User: The target is purple acid phosphatase N-terminal domain-containing protein, from Paenibacillus.
Target sequence: MAKDDYGNYVKSEVYKFTTLSLSEPLIITGVQAYSTGTTFTKFEWSTNHNATSALYFGVDPLNLDQTAITVEDGGTLHLAYADQLTPGTTYYYQVVAKDDYGNYVKSEVYKFTTLTENK
Starting binder, a nanobody: QVQLVESGGGSVQPGESLRLSCQASGRTFSRSAMAWYRQAPGKQRELVARIFPDGDTTYGDSAWGRFTISRDNTRNTVYLQMTSLNVEDTAVYYCNGKGPSEVSSRGVEDYWGRGTQVTVSS

Structure prediction before any mutation:
């Protein structure tokens, strides 16, 4: 975060010129699917500083052709969901994130399996 | 285009109840996460409650177990039942929806209502 700097003679407050800092690396942690049902799942992940992100998923780990609905984003805690999933099916997913400093990162590819339907 | 219209706001005294409603247009309501946010003057907008398409709910700290979000997918409506209101609940309450785009299978859209005023004063 940029700091304010102005040299004041009065010395009662120390307000310094702020150099623009080197950006911290952007890191994605805690990626998981949860509350996974037959056709629905939620996802959560964290970033070490404010970021916008997206979660891609699909049945082919080399072609994550669907996008989760992100409901919490822009901070350090991120939340999304997916619906209209096929029961008893393994899906692969990956998070991508970017910050205001131009850092762009991807998580590992993870997987979850929807529950089977009761018959 | 999804439009969200809030209603049910008004002036009440501390300890009273209000029920807010939000009517949604469009065909993606049942697949959307719906939420209520509020913003008091000079404060940041904050989450009050969210309800997912599967019916799970989460509540912001401001709800303190006093508020209940619910939805009726047949009427494209989300509700906020507020009880035990106090003066700190005075704010504009906004309905929000996050869901699939009506025009793109990969699109995600974020919709906001214009808000409804809730005023709690003795």
């Amino acid at each position: 975060m940029a700091k304010d700097d102005y040299g004041n003679y009065v010395k009662s407050e120390v307000y310094k010129f702020t150099t623009l800092s080197l950006s911290e690396p952007l890191i994605i942690t805690g990626v998981q699917a949860y509350s996974t049902g037959t056709t629905f799942t939620k996802f959560e992940w964290s970033t070490n500083h404010n970021a916008t992100s997206a979660l891609y998923f699909g049945v082919d780990p080399l072609n994550l052709d669907q996008t989760a609905i992100t409901v919490e984003d822009g901070g350090t805690l991120h939340l999304a969901y997916a619906d209209q999933l096929t029961p008893g099916t393994t899906y692969y997913y990956q998070v991508v994130a970017k910050d205001d400093y131009g850092n762009y990162v991807k998580s590992e590819v993870y997987k979850f399996t929807t529950l089977t339907e009761n018959k | 285009q999804v439009q969200l219209v809030e209603s049910g706001g008004g002036s009440v005294q501390p300890g009273e109840s209000l029920r807010l409603s939000c009517q949604a247009s469009g065909r993606t309501f049942s697949r959307s996460a719906m939420a209520w946010y509020r913003q008091a003057p000079g404060k940041q907008r904050e989450l009050v409650a969210r309800i997912f398409p599967d019916g799970d709910t989460t509540y912001g700290d401001s709800a303190w177990g006093r508020f209940t979000i619910s939805r009726d997918n047949t009427r494209n409506t989300v509700y906020l039942q507020m009880t035990s209101l106090n003066v700190e609940d005075t704010a504009v309450y906004y309905c929000n929806g996050k869901g699939p785009s009506e025009v793109s299978s990969r699109g995600v859209e974020d919709y906001w209502g214009r808000g409804t005023q809730v005023t709690v004063s003795s």
Every structure and every verdict on binding here comes from computation, not from laboratory measurement. In the first trial, with residues counted straight along each chain, the mutations are P53G/G99D. P53, in the binder's CDR2, packs on the target's F40 and Y81; G99, in CDR3, only grazes I69 and Y81. Does P53G/G99D make this a weaker binder?

Expert: Yes, much weaker, by prediction. The model settles on no reliable placement for the variant, so its new contacts can't be read. Glycine has no side chain to cover F40 and Y81, which may contribute, but G99D also puts a charge beside oily I69, and the pair can't be separated. The starting sequence remains the working design.

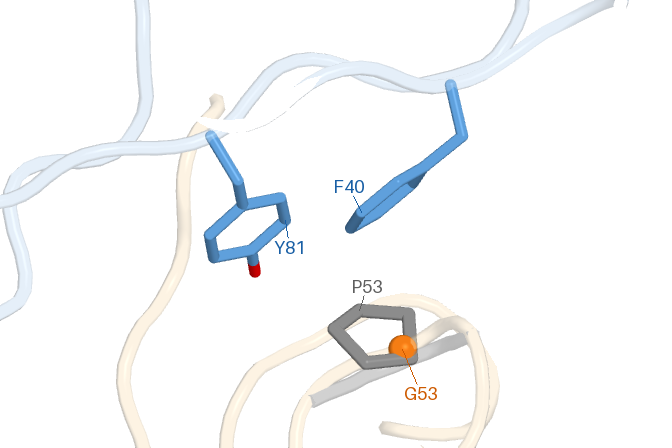
Close-up of P53G laid onto the earlier design's pose, with the old side chain in gray, the new one in orange and the target's F40 and Y81 in blue. Here and below, any dashes link polar atoms that lie close in one sampled model; the text follows the consensus of the predictions, so the two can differ.

User: Next is F52Y/T58D, both in CDR2. F52 packs on the target's K42, V71, L79 and Y81, while T58 has no steady contact. Would this strengthen how the binder grips the target?

Expert: Yes, the predicted grip is plainly stronger, and both mutations carry forward. Y52 keeps its packing on K42, V71 and Y81, gives up L79 and adds F40. D58 forms a salt bridge with K42, while the binder's D54 loses the one it had. A negative charge near K42 is a plausible help, though the trial doesn't show which mutation matters more.

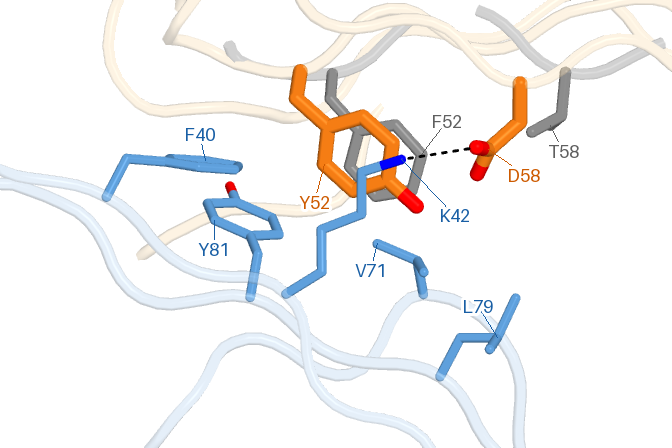
Close-up of F52Y and T58D with the target's F40, K42, V71, L79 and Y81.

User: Now R31L/Y52Q. R31, in CDR1, makes a salt bridge with the target's D83, packs on Q84, and hydrogen-bonds to Y81 through its own backbone. Y52 packs on F40, K42, V71 and Y81. With this variant, does the binder become less sticky toward the target?

Expert: Yes, far less sticky, according to the predictions. No dependable pose emerges, so there are no new contacts to compare. R31L removes the charge that pairs with D83, and Y52Q removes an aromatic ring from a largely oily patch. Either loss could hurt; together they can't be ranked. The working design keeps R31 and Y52.

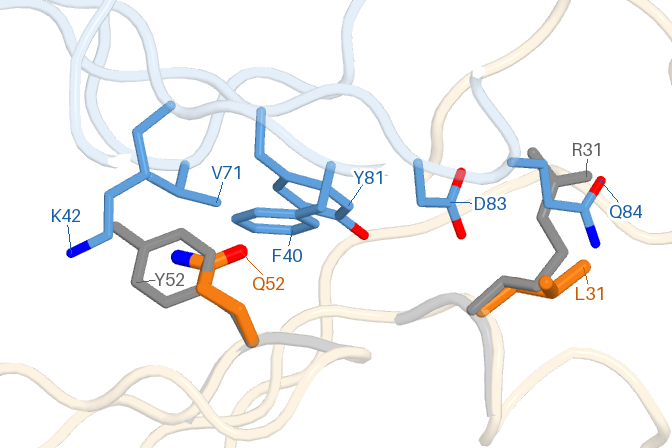
Close-up of Y52Q and R31L laid onto the earlier design's pose, with the target's F40, K42, V71, Y81, D83 and Q84.

User: What is D54I likely to do to binding? In the working design, D54 in CDR2 packs on the target's F40 and no longer has a salt bridge with K42.

Expert: Likely diminish it: the prediction is plainly worse, and D54 stays. I54 still packs on F40, so the listed contacts don't explain the drop. One possibility is that this position prefers a polar side chain to an oily one.

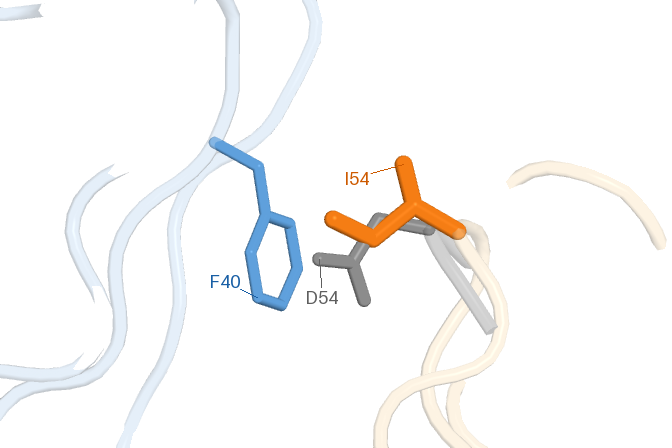
Close-up of D54I with the target's F40.

User: Describe the change in predicted affinity resulting from R50Y/P100M. R50, in CDR2, packs on the target's V71 and E72 and forms a salt bridge with E72. P100, in CDR3, packs on I69.

Expert: Predicted affinity falls sharply, and the working design is unchanged. The modelled complex is too uncertain to say what Y50 or M100 touches. Tyrosine can't replace arginine's positive charge opposite E72, which is a reasonable suspect, but P100M came along with it and may share the blame.

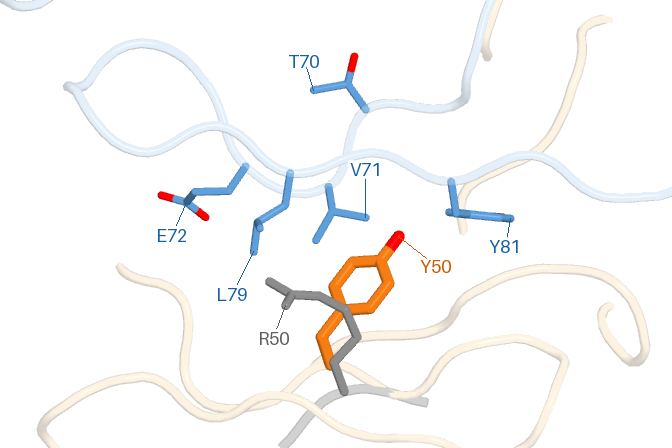
Close-up of R50Y with the target's T70, V71, E72, L79 and Y81.

User: Would you keep the R31M/P53A variant or drop it? R31 has its salt bridge with the target's D83, its packing on Q84 and its backbone hydrogen bond to Y81; P53 packs on F40 and Y81.

Expert: Drop it; predicted binding suffers badly. Again the model can't place the binder with confidence. Methionine has no charge to offer D83, and alanine offers less surface to F40 and Y81. Both fit the result, but neither is tested alone here. R31 and P53 stay.

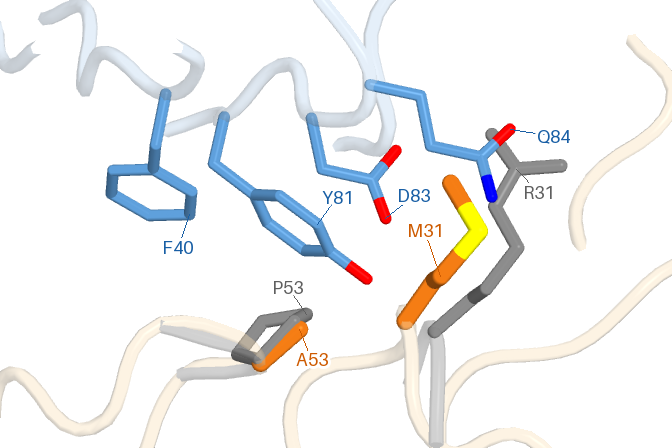
Close-up of R31M and P53A laid onto the earlier design's pose, with the target's F40, Y81, D83 and Q84.

User: Consider P53L/R106Y. P53 packs on the target's F40 and Y81. R106, in CDR3, packs on Y56 and hydrogen-bonds to T67. Does this make the binder a weaker one?

Expert: Yes, much weaker in the predictions, with no trustworthy pose to read. L53 is still oily, so oiliness alone may not be enough at that position. R106Y also removes a positive charge, and the trial leaves the two effects tangled. The working design stands.

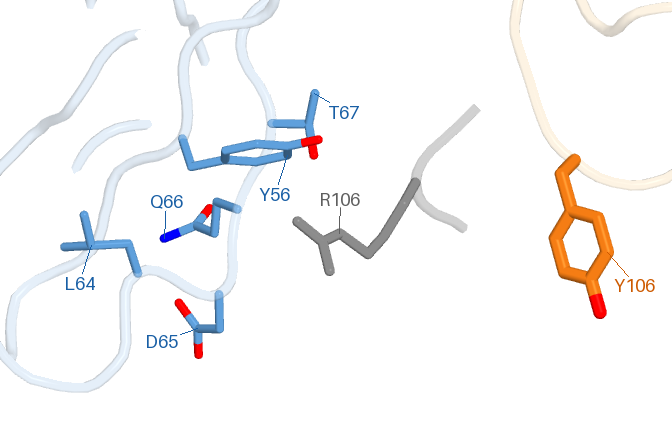
Close-up of R106Y laid onto the earlier design's pose, with the target's Y56, L64, D65, Q66 and T67.

User: Here is P53S by itself, replacing the proline that packs on the target's F40 and Y81. Would it strengthen the grip?

Expert: No, the grip is predicted to be plainly weaker, so P53 stays. S53 gains a hydrogen bond to D83 but no longer packs on F40 or Y81. The new polar contact apparently doesn't repay the lost packing. With no second mutation involved, the drop belongs to this change.

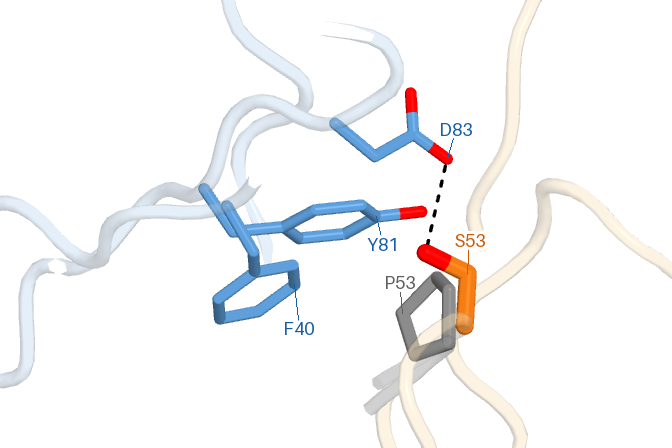
Close-up of P53S with the target's F40, Y81 and D83.

User: Take G99M, also alone. G99, in CDR3, makes only slight contact with the target's I69 and Y81. Does the binder become less sticky?

Expert: No, about equally sticky, as modelled. M99 touches I69 just as lightly and loses the faint contact with Y81. A larger side chain that finds little new surface would be expected to change little. The mutation isn't carried forward, and G99 remains.

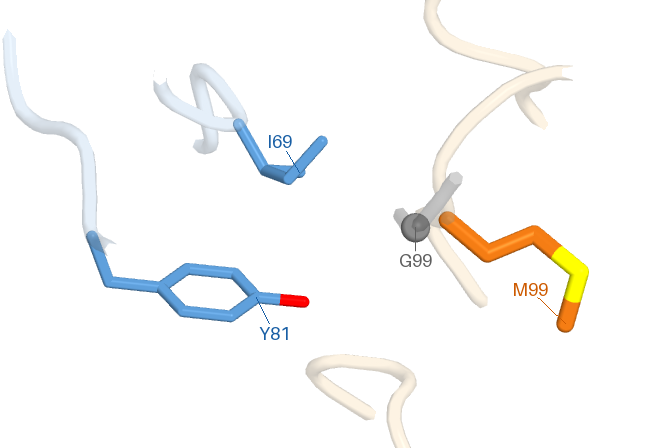
Close-up of G99M with the target's I69 and Y81.

User: What is P53D/R106V likely to do to binding? P53 packs on the target's F40 and Y81, and R106 packs on Y56 and hydrogen-bonds to T67.

Expert: Likely diminish it, and by a lot. The prediction gives no firm position for the variant. D53 would put a negative charge near the target's D83, while V106 can't make a side-chain hydrogen bond to T67. Both are plausible burdens, but their shares are unknown. The working design doesn't change.

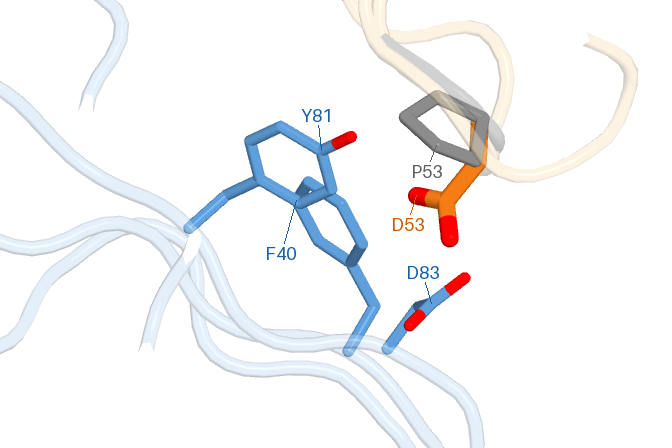
Close-up of P53D laid onto the earlier design's pose, with the target's F40, Y81 and D83.

User: Describe the change in predicted affinity resulting from R50F/P100L. R50 packs on the target's V71 and E72 and has the salt bridge with E72; P100 packs on I69.

Expert: Predicted affinity falls steeply, and R50 and P100 are retained. The new contacts can't be read, because the modelled pose is unreliable. Phenylalanine is oily and uncharged, so E72 would lose its partner. That fits the result, though P100L may contribute too.

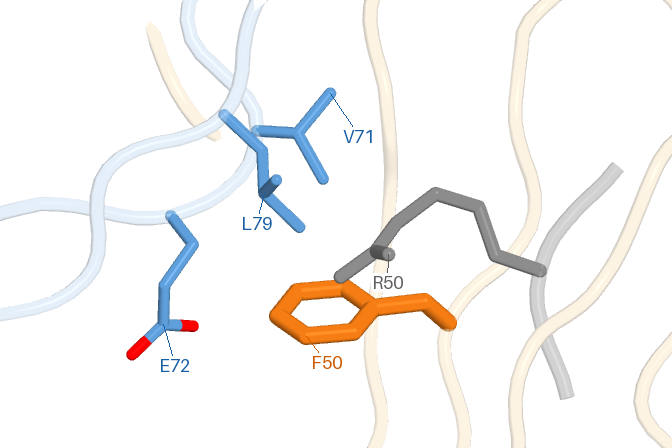
Close-up of R50F with the target's V71, E72 and L79.

User: Would you keep or drop P53L/K98E? P53 packs on the target's F40 and Y81. K98, in CDR3, packs on V71 and makes a backbone hydrogen bond to Y81.

Expert: Drop it; binding is predicted to be far worse, and the model doesn't commit to a pose. K98E reverses a charge, which may be unwelcome near E72, the neighbor of V71. P53L is present as well, so the cause stays open. The working design still has P53 and K98.

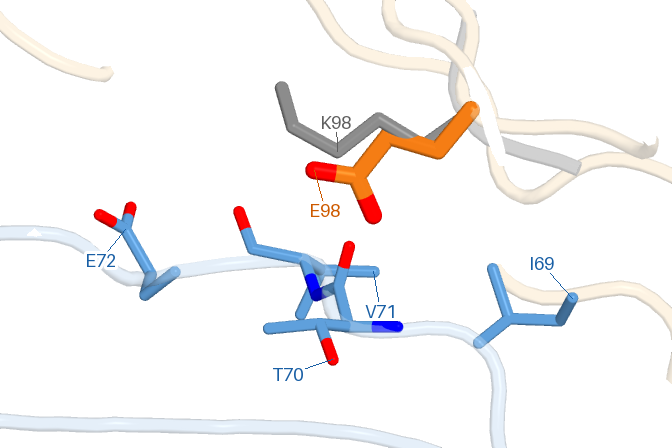
Close-up of K98E laid onto the earlier design's pose, with the target's I69, T70, V71 and E72.

User: Next, V108I in CDR3, where V108 packs on the target's I69. Does this mutation make the binder weaker?

Expert: No, plainly stronger by prediction, and I108 joins the working design. It packs on I69 just as V108 did, while K98 loses its packing on V71. Isoleucine is slightly larger and equally oily, so fuller contact with I69 is a fair guess.

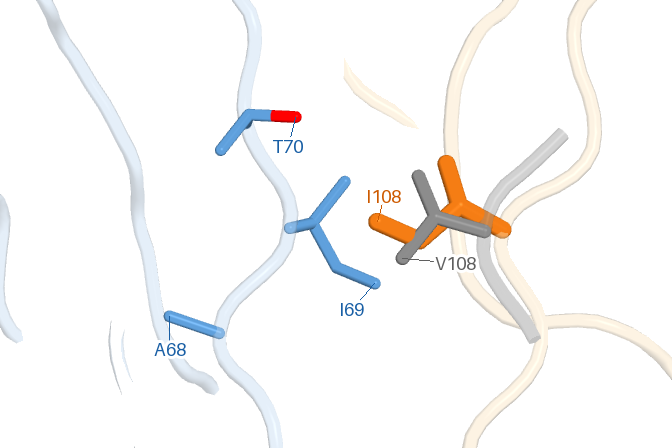
Close-up of V108I with the target's A68, I69 and T70.

User: Now D54N/K98R. D54 packs on the target's F40. K98 packs on T70, and its side chain hydrogen-bonds to T70's backbone, while its own backbone bonds to Y81. Would this strengthen the grip?

Expert: Yes, the predicted grip is plainly stronger, and both mutations carry forward. N54 still packs on F40. R98 keeps K98's contacts and adds a hydrogen bond to T70's side chain. P53 gains packing on F40, but D58 loses its salt bridge with K42. Arginine's greater capacity for hydrogen bonds may help, though D54N can't be ruled out as a contributor.

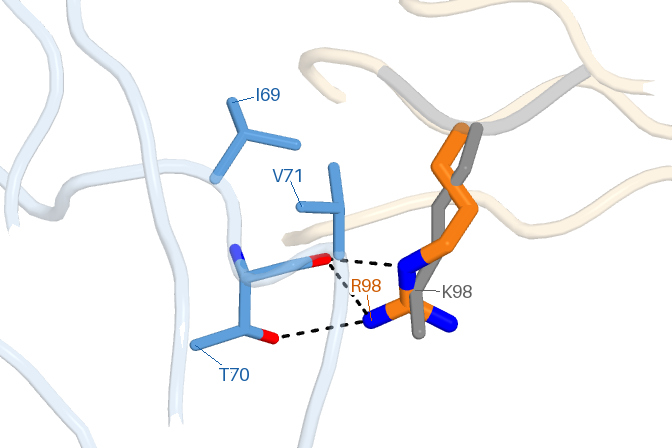
Close-up of K98R with the target's I69, T70 and V71.

User: Try R50M/N54V. R50 packs on the target's V71 and E72, hydrogen-bonds to V71's backbone through its side chain, and forms the salt bridge with E72. N54 packs on F40. Does the binder become less sticky?

Expert: Yes, much less sticky, the predictions say, so both mutations are left out. M50 keeps only the packing on V71, and V54 still packs on F40. Elsewhere, D58 regains its salt bridge with K42 and R98 packs on V71, but Y52 loses V71, P53 loses F40, and R98 loses its bond to T70's side chain. Losing R50's charge opposite E72 is the likeliest single reason, with N54V a possible partner.

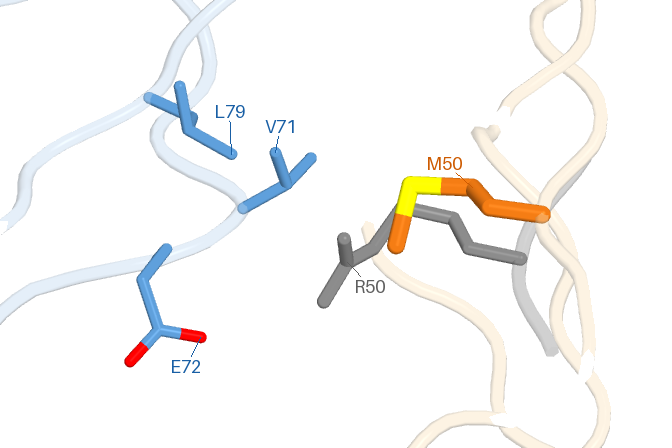
Close-up of R50M with the target's V71, E72 and L79.

User: Which design comes out ahead overall?

Expert: The one formed by D54N/K98R, which also carries F52Y, T58D and V108I. It is predicted to bind far better than the starting design.
Final binder: QVQLVESGGGSVQPGESLRLSCQASGRTFSRSAMAWYRQAPGKQRELVARIYPNGDTDYGDSAWGRFTISRDNTRNTVYLQMTSLNVEDTAVYYCNGRGPSEVSSRGIEDYWGRGTQVTVSS

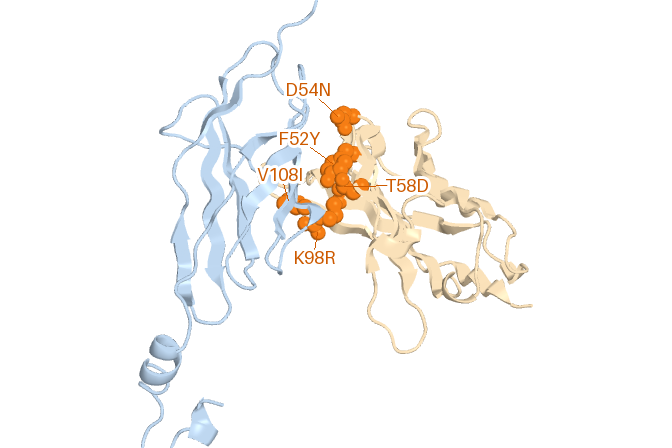
The whole final complex, with the target in pale blue, the binder in pale orange, and the side chains that differ from the start as orange spheres.

User: So what does this target want from a binder?

Expert: The predictions favor a positive charge at each end of the contact area. R50 faces E72, and all three replacements without that charge fare far worse, though always alongside another mutation. R31 faces D83, with the same pattern and the same doubt in two trials.

Between them, the target's F40, V71 and Y81 favor an aromatic side chain at position 52 and proline at 53. Serine at 53 is worse even alone, and glycine, alanine, leucine and aspartate all appear in much weaker variants. Position 54 seems to prefer a polar side chain: isoleucine alone is worse, while asparagine sits in the best design.

In CDR3, the target's I69 favors an oily side chain at 108, where isoleucine beats valine. Position 98 suits a positive, hydrogen-bonding side chain near T70, with arginine the better-supported choice. P100 and R106 are best left alone, since their replacements appear only in failing pairs, and G99 tolerates methionine without gain. D58 may help through K42, but its salt bridge comes and goes between models.

Above all, avoid trading away the charges facing E72 and D83, or the proline packed against F40 and Y81.